# Fitting a helical minibinder to a hemerythrin-like domain

This site posed a problem of mixed chemistry: charged side chains lay close to nonpolar groups and exposed backbone, so a binder had to cover the greasy parts without stranding a charge away from water. The target was a hemerythrin-like domain-containing protein from Oscillospiraceae, and the binder was a 75-residue minibinder. All structures and outcomes here are model predictions, plausible but never checked by measurement.

Target sequence: MKWTEDLSVGVELIDTEHKSLINAVNELFDACSKGMGRKKIAETLEFMRNYINTHFSDEEKLQRECGYPDYQNHRTYHANFVEKVNEYSKRLSDEGPNIALVADFNNFVTDWLINHISREDKKIGLYIMQKNSNV

Starting binder: GPETPAERRARRRERRRVAREGDRLMDDFERSYARIEDENAGDPAATEREHARLRAKVMPRLRDYMDQAAALADD

In silico complex, binder last:
């Protein structure tokens, strides 16, 4: 998963946080390339649980401050992601580390982050830009 | 068409087989990765050359096991 400028939402704090989340996913993938993916998954899930709440709080604050009209739906998407991460954490506890868990989590989180950034977070950035330009 | 119960059981069984084979490959890869570090201690260039060779040999097959396991998942 690679940062590209078309993923920028026009807000430095949020772009920085998106880069950190992408980096965490890439660190798991890099650990897999060294045969260490099963050892890394627990750290990645813990990072995701802690950092994603901070990230979502920052986004939601931005949405409230600019009056973003789709705020409630955006919060629902965030809550659903947190629930999924907790489900993967429970699966780790129940099964122990294994490659099927790593593969399933990698696919889920990669697809979710790209889709969420490209569709939902970009809308917030465009809304702010449009509002500031009074067009 | 819709997946039958027998097809679902077969898919889940195949997923478990693929996951076990992938985990064994990862175990072997991890051991070989560490052995290269020991055998080439003090020579970072040789260590990276041998690690790169090992990754090139193993990673395509590991990725294939991971992709297969994901494709066989429920949902």
């Amino acid at each position: 998963m690679k940062w590209t400028e078309d993923l920028s939402v026009g807000v430095e704090l949020i772009d920085t946080e998106h880069k950190s989340l992408i980096n965490a996913v890439n660190e798991l993938f890099d650990a897999c390339s060294k045969g260490m993916g099963r050892k890394k998954i627990a750290e990645t899930l813990e990072f995701m649980r802690n950092y994603i709440n901070t990230h979502f709080s920052d986004e939601e604050k931005l949405q409230r401050e600019c009056g973003y009209p789709d705020y409630q739906n955006h919060r629902t998407y965030h809550a659903n992601f947190v629930e999924k991460v907790n489900e993967y954490s429970k699966r780790l506890s129940d099964e122990g580390p294994n490659i099927a868990l790593v593969a399933d989590f990698n696919n889920f989180v990669t697809d979710w982050l790209i889709n969420h950034i490209s569709r939902e977070d970009k809308k917030i950035g465009l809304y702010i830009m449009q509002k500031n330009s009074n067009v | 068409g819709p997946e039958t119960p027998a097809e679902r059981r077969a898919r889940r069984r195949e997923r478990r087989r693929v996951a076990r084979e992938g985990d064994r490959l990862m175990d072997d890869f991890e051991r070989s990765y560490a052995r290269i570090e020991d055998e080439n201690a003090g020579d970072p260039a040789a260590t990276e050359r041998e690690h790169a060779r090992l990754r090139a040999k193993v990673m395509p097959r590991l990725r294939d096991y991971m992709d297969q396991a994901a494709a066989l998942a429920d949902d």

On binder helix 1, Arg15 formed a salt bridge with target Asp104, Asp23 and Asp27 with target Arg38, and Glu30 with target Lys39, while Met26 lay against target Gly35 and Ile99. Helix 2 met target Ser33, Ala100 and Ala103. This design was the first lead, and every mutation below was made in the binder.

## Arg15 to Asn and Gly22 to Tyr

In predicted binding, Arg15 to Asn with Gly22 to Tyr was a large step backward from the current lead. Arg15 had paired with target Asp104, despite the nearby positive charge of target Arg91, and Gly22 had grazed target Ile99. The mutant could not be placed reliably. A lost salt bridge or a crowding ring could have been responsible, and neither mutation was kept.

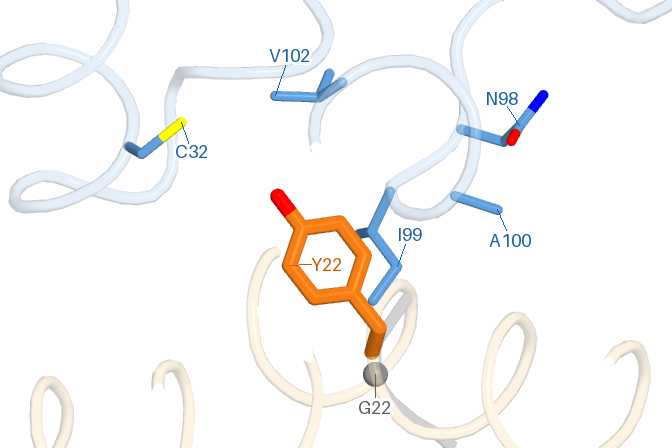
Gly22 to Tyr, overlaid on the earlier pose, with the old residue gray, the new one orange, and target Cys32, Asn98, Ile99, Ala100 and Val102 blue. Dashes in these pictures mark polar contacts in a single prediction; some don't hold up in repeat predictions, and the text doesn't count them.

## Ala19 to Ser

With Ala19 to Ser, the binder's modelled hold loosened. Ala19, on helix 1, had lightly touched target Ile99 and Ala100, and the mutant gave no trustworthy complex. Serine's lower helix propensity may have contributed. Alanine stayed.

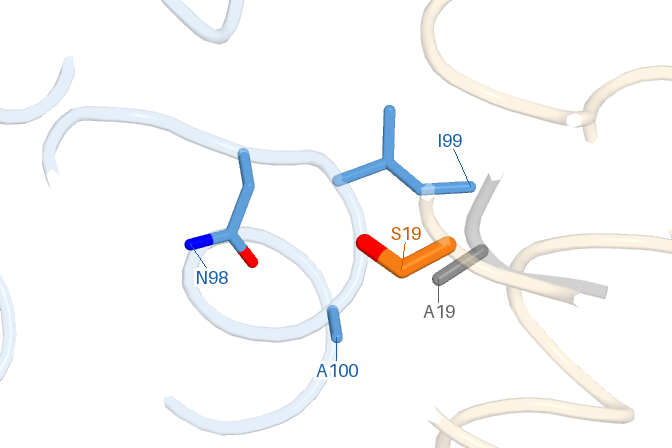
Ala19 to Ser beside target Asn98, Ile99 and Ala100.

## Ala19 to Tyr

Once Ala19 to Tyr was introduced, the design became a much weaker predicted binder. Alanine's slight contact with target Ile99 and Ala100 gave way to an uncertain binding arrangement. A broad, rigid ring may have fitted poorly there, and the mutant was dropped.

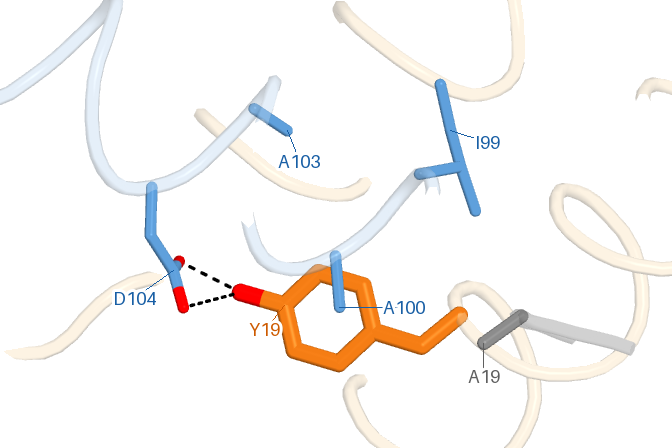
Ala19 to Tyr with target Ile99, Ala100, Ala103 and Asp104.

## Asp27 to Glu

Asp27 to Glu appeared to leave computed affinity higher. This helix 1 residue kept its salt bridge with target Arg38 and now also rested against it, suggesting that the extra methylene gave useful reach. Nearby contacts shifted: binder Glu30 gained target Gly35, while binder Asp23 lost a backbone hydrogen bond with Arg38. Glu27 was carried forward.

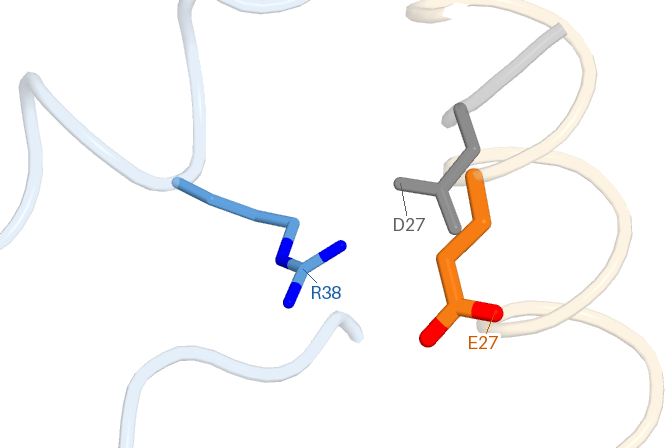
Asp27 to Glu beside target Arg38.

## Ala70 to Gly

Given Ala70 to Gly, the mutant was expected to roughly equal the current lead. On helix 2, Ala70 had skimmed target Ala103, Asp104 and Asn107. Glycine made a backbone hydrogen bond with Asn107, but binder Met26 lost its packing against target Arg38 and Ile99, perhaps cancelling the gain. The mutation was not adopted.

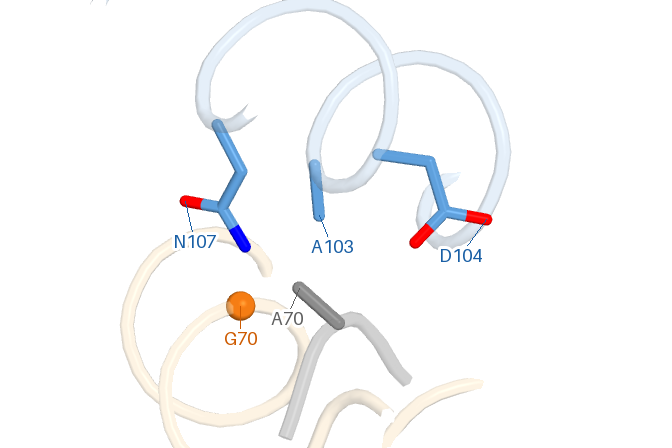
Ala70 to Gly with target Ala103, Asp104 and Asn107.

## Met66 to Gly and Ala70 to Phe

For predicted binding, Met66 to Gly with Ala70 to Phe was a major setback. Met66 had covered target Ile99, Val102 and Ala103, whereas Ala70 made only marginal contact. No dependable complex emerged. Glycine probably removed useful nonpolar surface and softened helix 2, although the phenylalanine's effect could not be separated. Both were discarded.

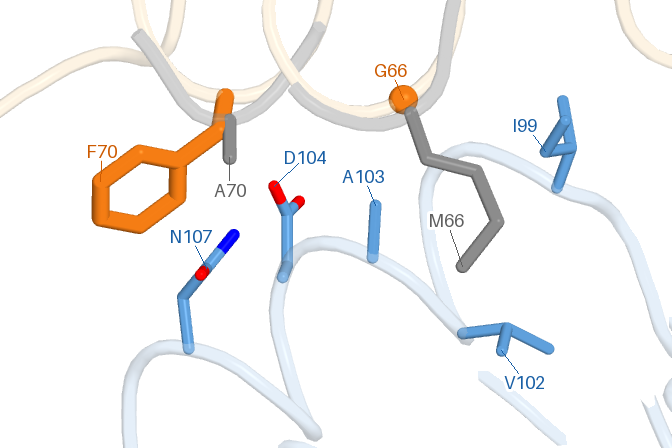
Met66 to Gly and Ala70 to Phe with target Ile99, Val102, Ala103, Asp104 and Asn107.

## Arg15 to His and Tyr65 to Phe

With Arg15 to His and Tyr65 to Phe, the predicted hold loosened sharply. Arg15 had bridged to target Asp104, and Tyr65 on helix 2 had brushed target Ile99. Histidine, shorter and mostly neutral, would replace that bridge poorly, but the mutant's placement was too uncertain to assign a cause. The current lead stood.

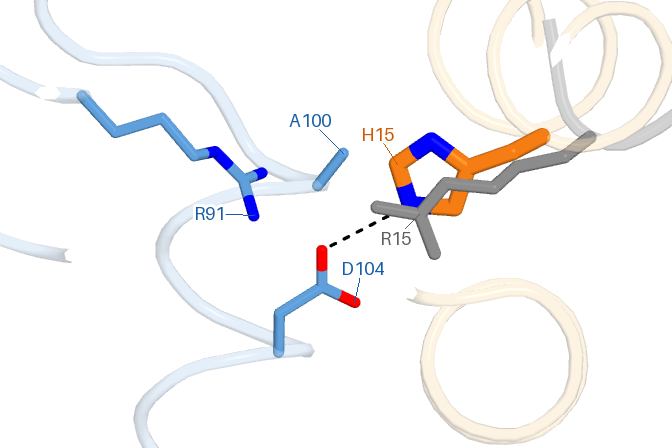
Arg15 to His with target Arg91, Ala100 and Asp104.

## Gly22 to Ala and Met26 to Asp

Once Gly22 to Ala and Met26 to Asp were introduced, the design became a tighter binder in the model. Met26 had lain against target Cys32, Arg38 and Ile99. Aspartate kept the latter two contacts and added a salt bridge to Arg38, while Ala22, like glycine, scarcely reached Ile99. Charge pairing and a steadier helix 1 could both have helped. The mutations were carried forward together.

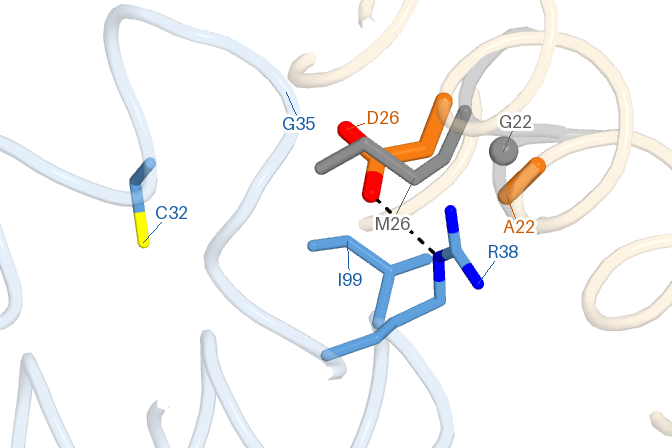
Met26 to Asp and Gly22 to Ala with target Cys32, Gly35, Arg38 and Ile99.

## Ala19 to Glu

Ala19 to Glu seemed to raise predicted affinity. Ala19 had no persistent contact in the current lead, whereas glutamate settled against target Ala100 without forming a salt bridge. It may have combined reach, flexibility and helix compatibility as serine and tyrosine could not. Glu19 was kept.

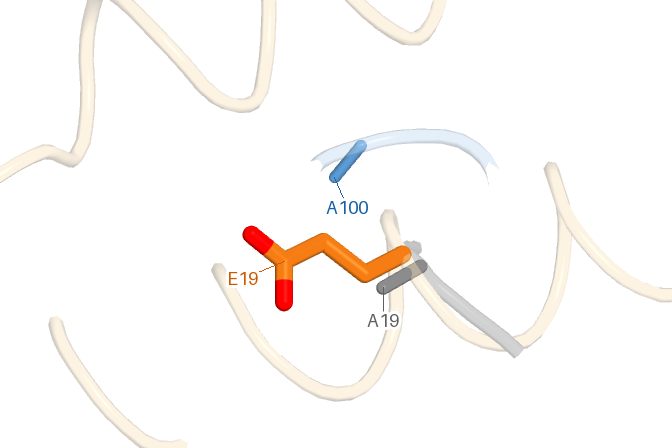
Ala19 to Glu beside target Ala100.

## Asp26 to His

Given Asp26 to His, the mutant was expected to fall far short of the current lead. Aspartate had touched target Ile99 and paired with target Arg38, and histidine yielded no credible bound structure. Replacing a negative charge with a larger ring beside arginine was the likely cost. Asp26 remained.

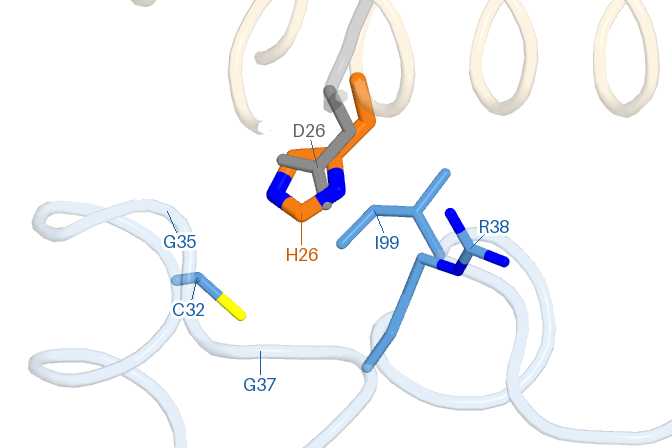
Asp26 to His with target Cys32, Gly35, Gly37, Arg38 and Ile99.

## Arg15 to Gln

In computed binding, Arg15 to Gln was neither a gain nor a loss. Arg15 no longer held a consistent target contact in this lead, and glutamine made none either, so there was apparently little to lose. Arginine was retained.

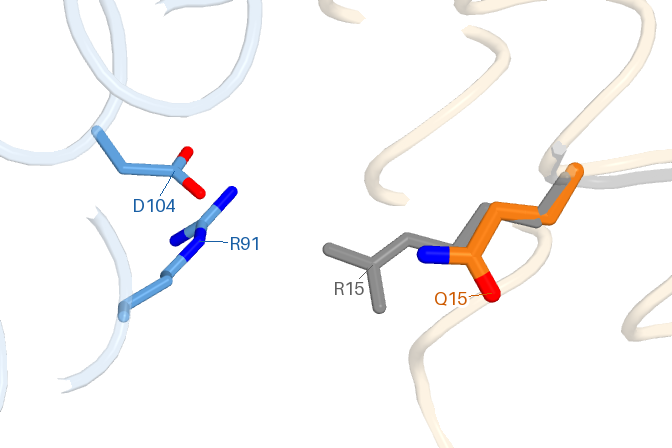
Arg15 to Gln with target Arg91 and Asp104.

## Ala69 to Leu and Ala70 to Val

With Ala69 to Leu and Ala70 to Val, the modelled hold tightened. Neither helix 2 alanine had been in stable contact. Leu69 now reached target Ile99 and Ala100, and Val70 met target Ala103 and Asn107, plausibly burying more nonpolar surface. Binder Met66 gave up Ile99 and Ala100, while binder Ala22 closed onto Ile99 and binder Arg15 regained target Asp104. Both mutations advanced, their separate contributions unknown.

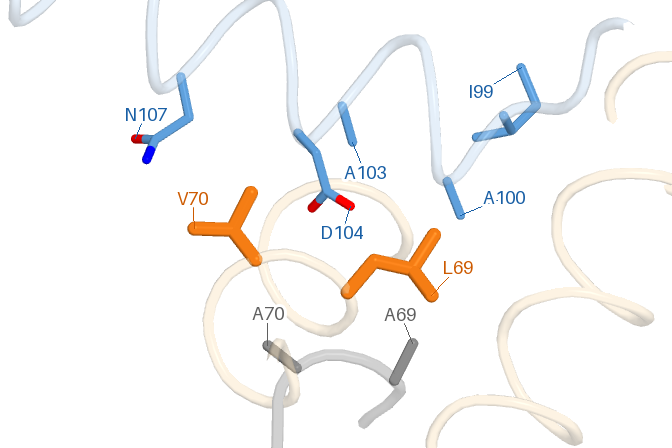
Ala69 to Leu and Ala70 to Val with target Ile99, Ala100, Ala103, Asp104 and Asn107.

## Met59 to Tyr

Once Met59 to Tyr was introduced, predicted binding was neither appreciably tighter nor weaker. Both side chains extended from helix 2 onto target Cys32 and Ser33, so the ring seemed to offer nothing extra. Met59 stayed.

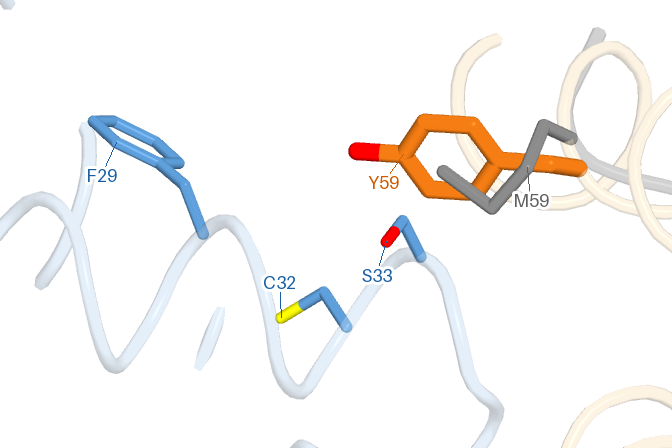
Met59 to Tyr with target Phe29, Cys32 and Ser33.

## Arg15 to Ile and Leu69 to Met

Arg15 to Ile with Leu69 to Met appeared to leave computed affinity much lower. Isoleucine lost the bridge to target Asp104, and methionine kept target Ala100 but released target Ile99. Binder Ala22 and Leu62 also lost Ile99. Either mutation could have unsettled this patch, and both were set aside.

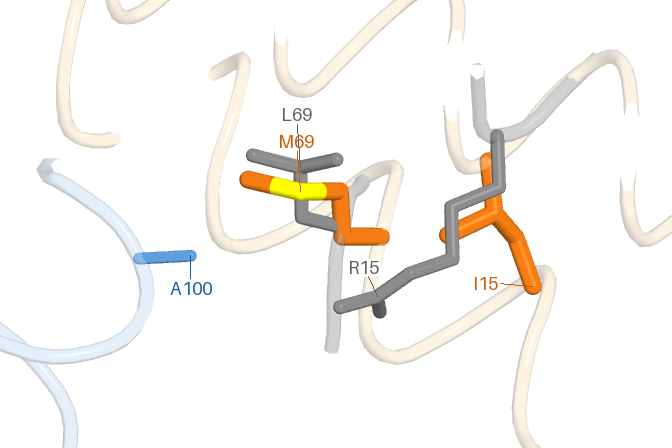
Leu69 to Met and Arg15 to Ile with target Ala100, the earlier binder overlaid on the new pose.

## Glu27 to Asp and Val70 to His

Given Glu27 to Asp and Val70 to His, the mutant was expected to bind far less well than the current lead. Glu27 by then only grazed target Arg38, and aspartate restored a salt bridge, although binder Glu30 lost its own to that arginine. His70 gave up valine's contacts with target Ala103 and Asn107. Poorer packing was a plausible cause, but aspartate had also been the weaker choice at position 27 earlier. Neither was kept.

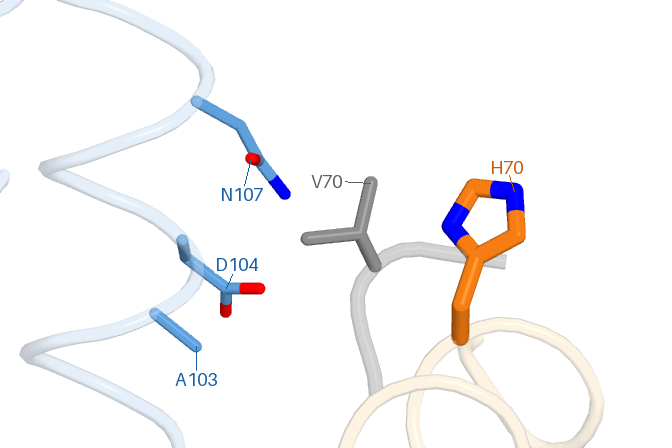
Val70 to His with target Ala103, Asp104 and Asn107.

## Ala22 to Leu

In predicted binding, Ala22 to Leu was a long step backward. Leucine still touched target Ile99, but neighbouring binder Asp23 lost its contact with target Asn98 and its hydrogen bond to the Ile99 backbone. The added bulk probably wedged helix 1 away, consistent with the earlier mutant containing Tyr22. Ala22 stayed.

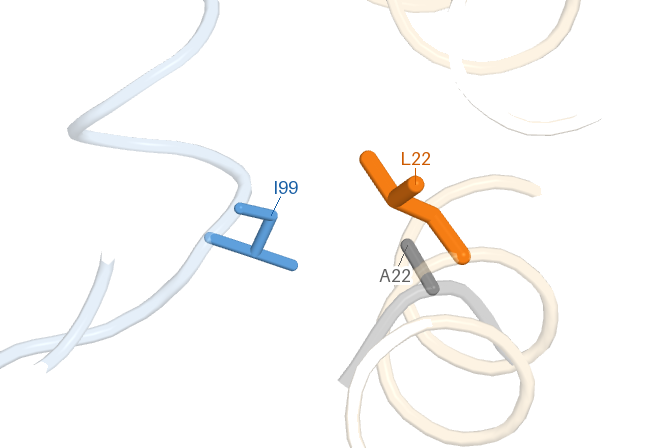
Ala22 to Leu beside target Ile99.

## Asp26 to Gln and Met59 to His

With Asp26 to Gln and Met59 to His, the computed hold loosened. Glutamine stayed against target Arg38 and Ile99 and hydrogen-bonded to the backbone of target Cys32, but lacked aspartate's salt bridge. His59 traded target Cys32 and Ser33 for target Phe29. Binder Glu27 gained a bridge to Arg38, while binder Glu30 lost one to target Lys39. The new contacts apparently failed to repay the losses, and the mutant was dropped.

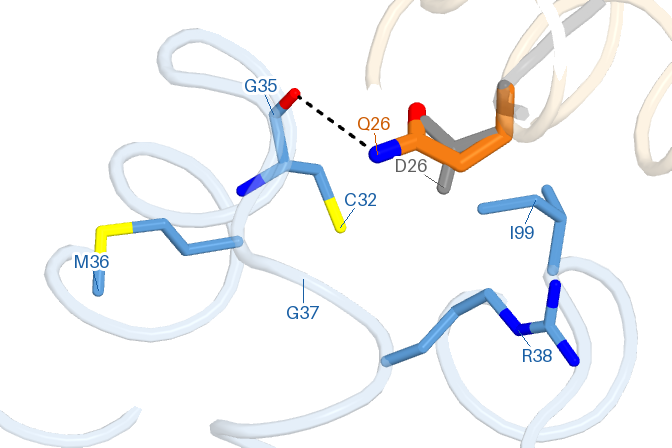
Asp26 to Gln with target Cys32, Gly35, Met36, Gly37, Arg38 and Ile99.

## The resulting design and the target's preferences

The best design combined Ala19 to Glu, Gly22 to Ala, Met26 to Asp, Asp27 to Glu, Ala69 to Leu and Ala70 to Val. It was predicted to bind far better than the start, with a confidently modelled interface.

Final binder: GPETPAERRARRRERRRVEREADRLDEDFERSYARIEDENAGDPAATEREHARLRAKVMPRLRDYMDQLVALADD

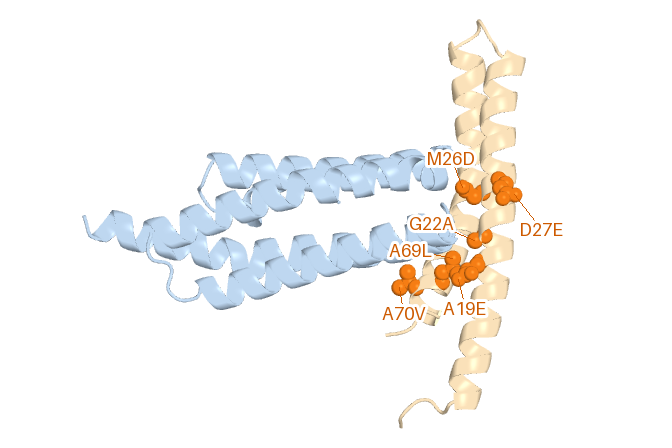
The final complex, with the target pale blue, the binder pale orange and side chains that differ from the start as orange spheres.

The predictions favored acidic binder residues facing target Arg38 and Lys39, with Asp26 and Glu30 supplying the final salt bridges and glutamate preferred at position 27. They also favored aliphatic coverage of target Ile99, Ala100, Val102 and Ala103 by binder Leu62, Met66, Leu69 and Val70. On helix 1, glutamate suited position 19, and a small residue at 22 appeared to let Asp23 reach the target backbone. Binder Phe29, Tyr33, Arg55 and Met59 covered target Cys32 to Gly35, with tyrosine tolerated at 59. Binder Arg15 paired with target Asp104 in the final design, though glutamine had served equally when that bridge was absent.

The predictions argued against bulk at binder position 22, serine or tyrosine at 19, and loss of the charge at 26. On evidence from paired mutations only, they also discouraged giving up the nonpolar contacts at 66, 69 and 70.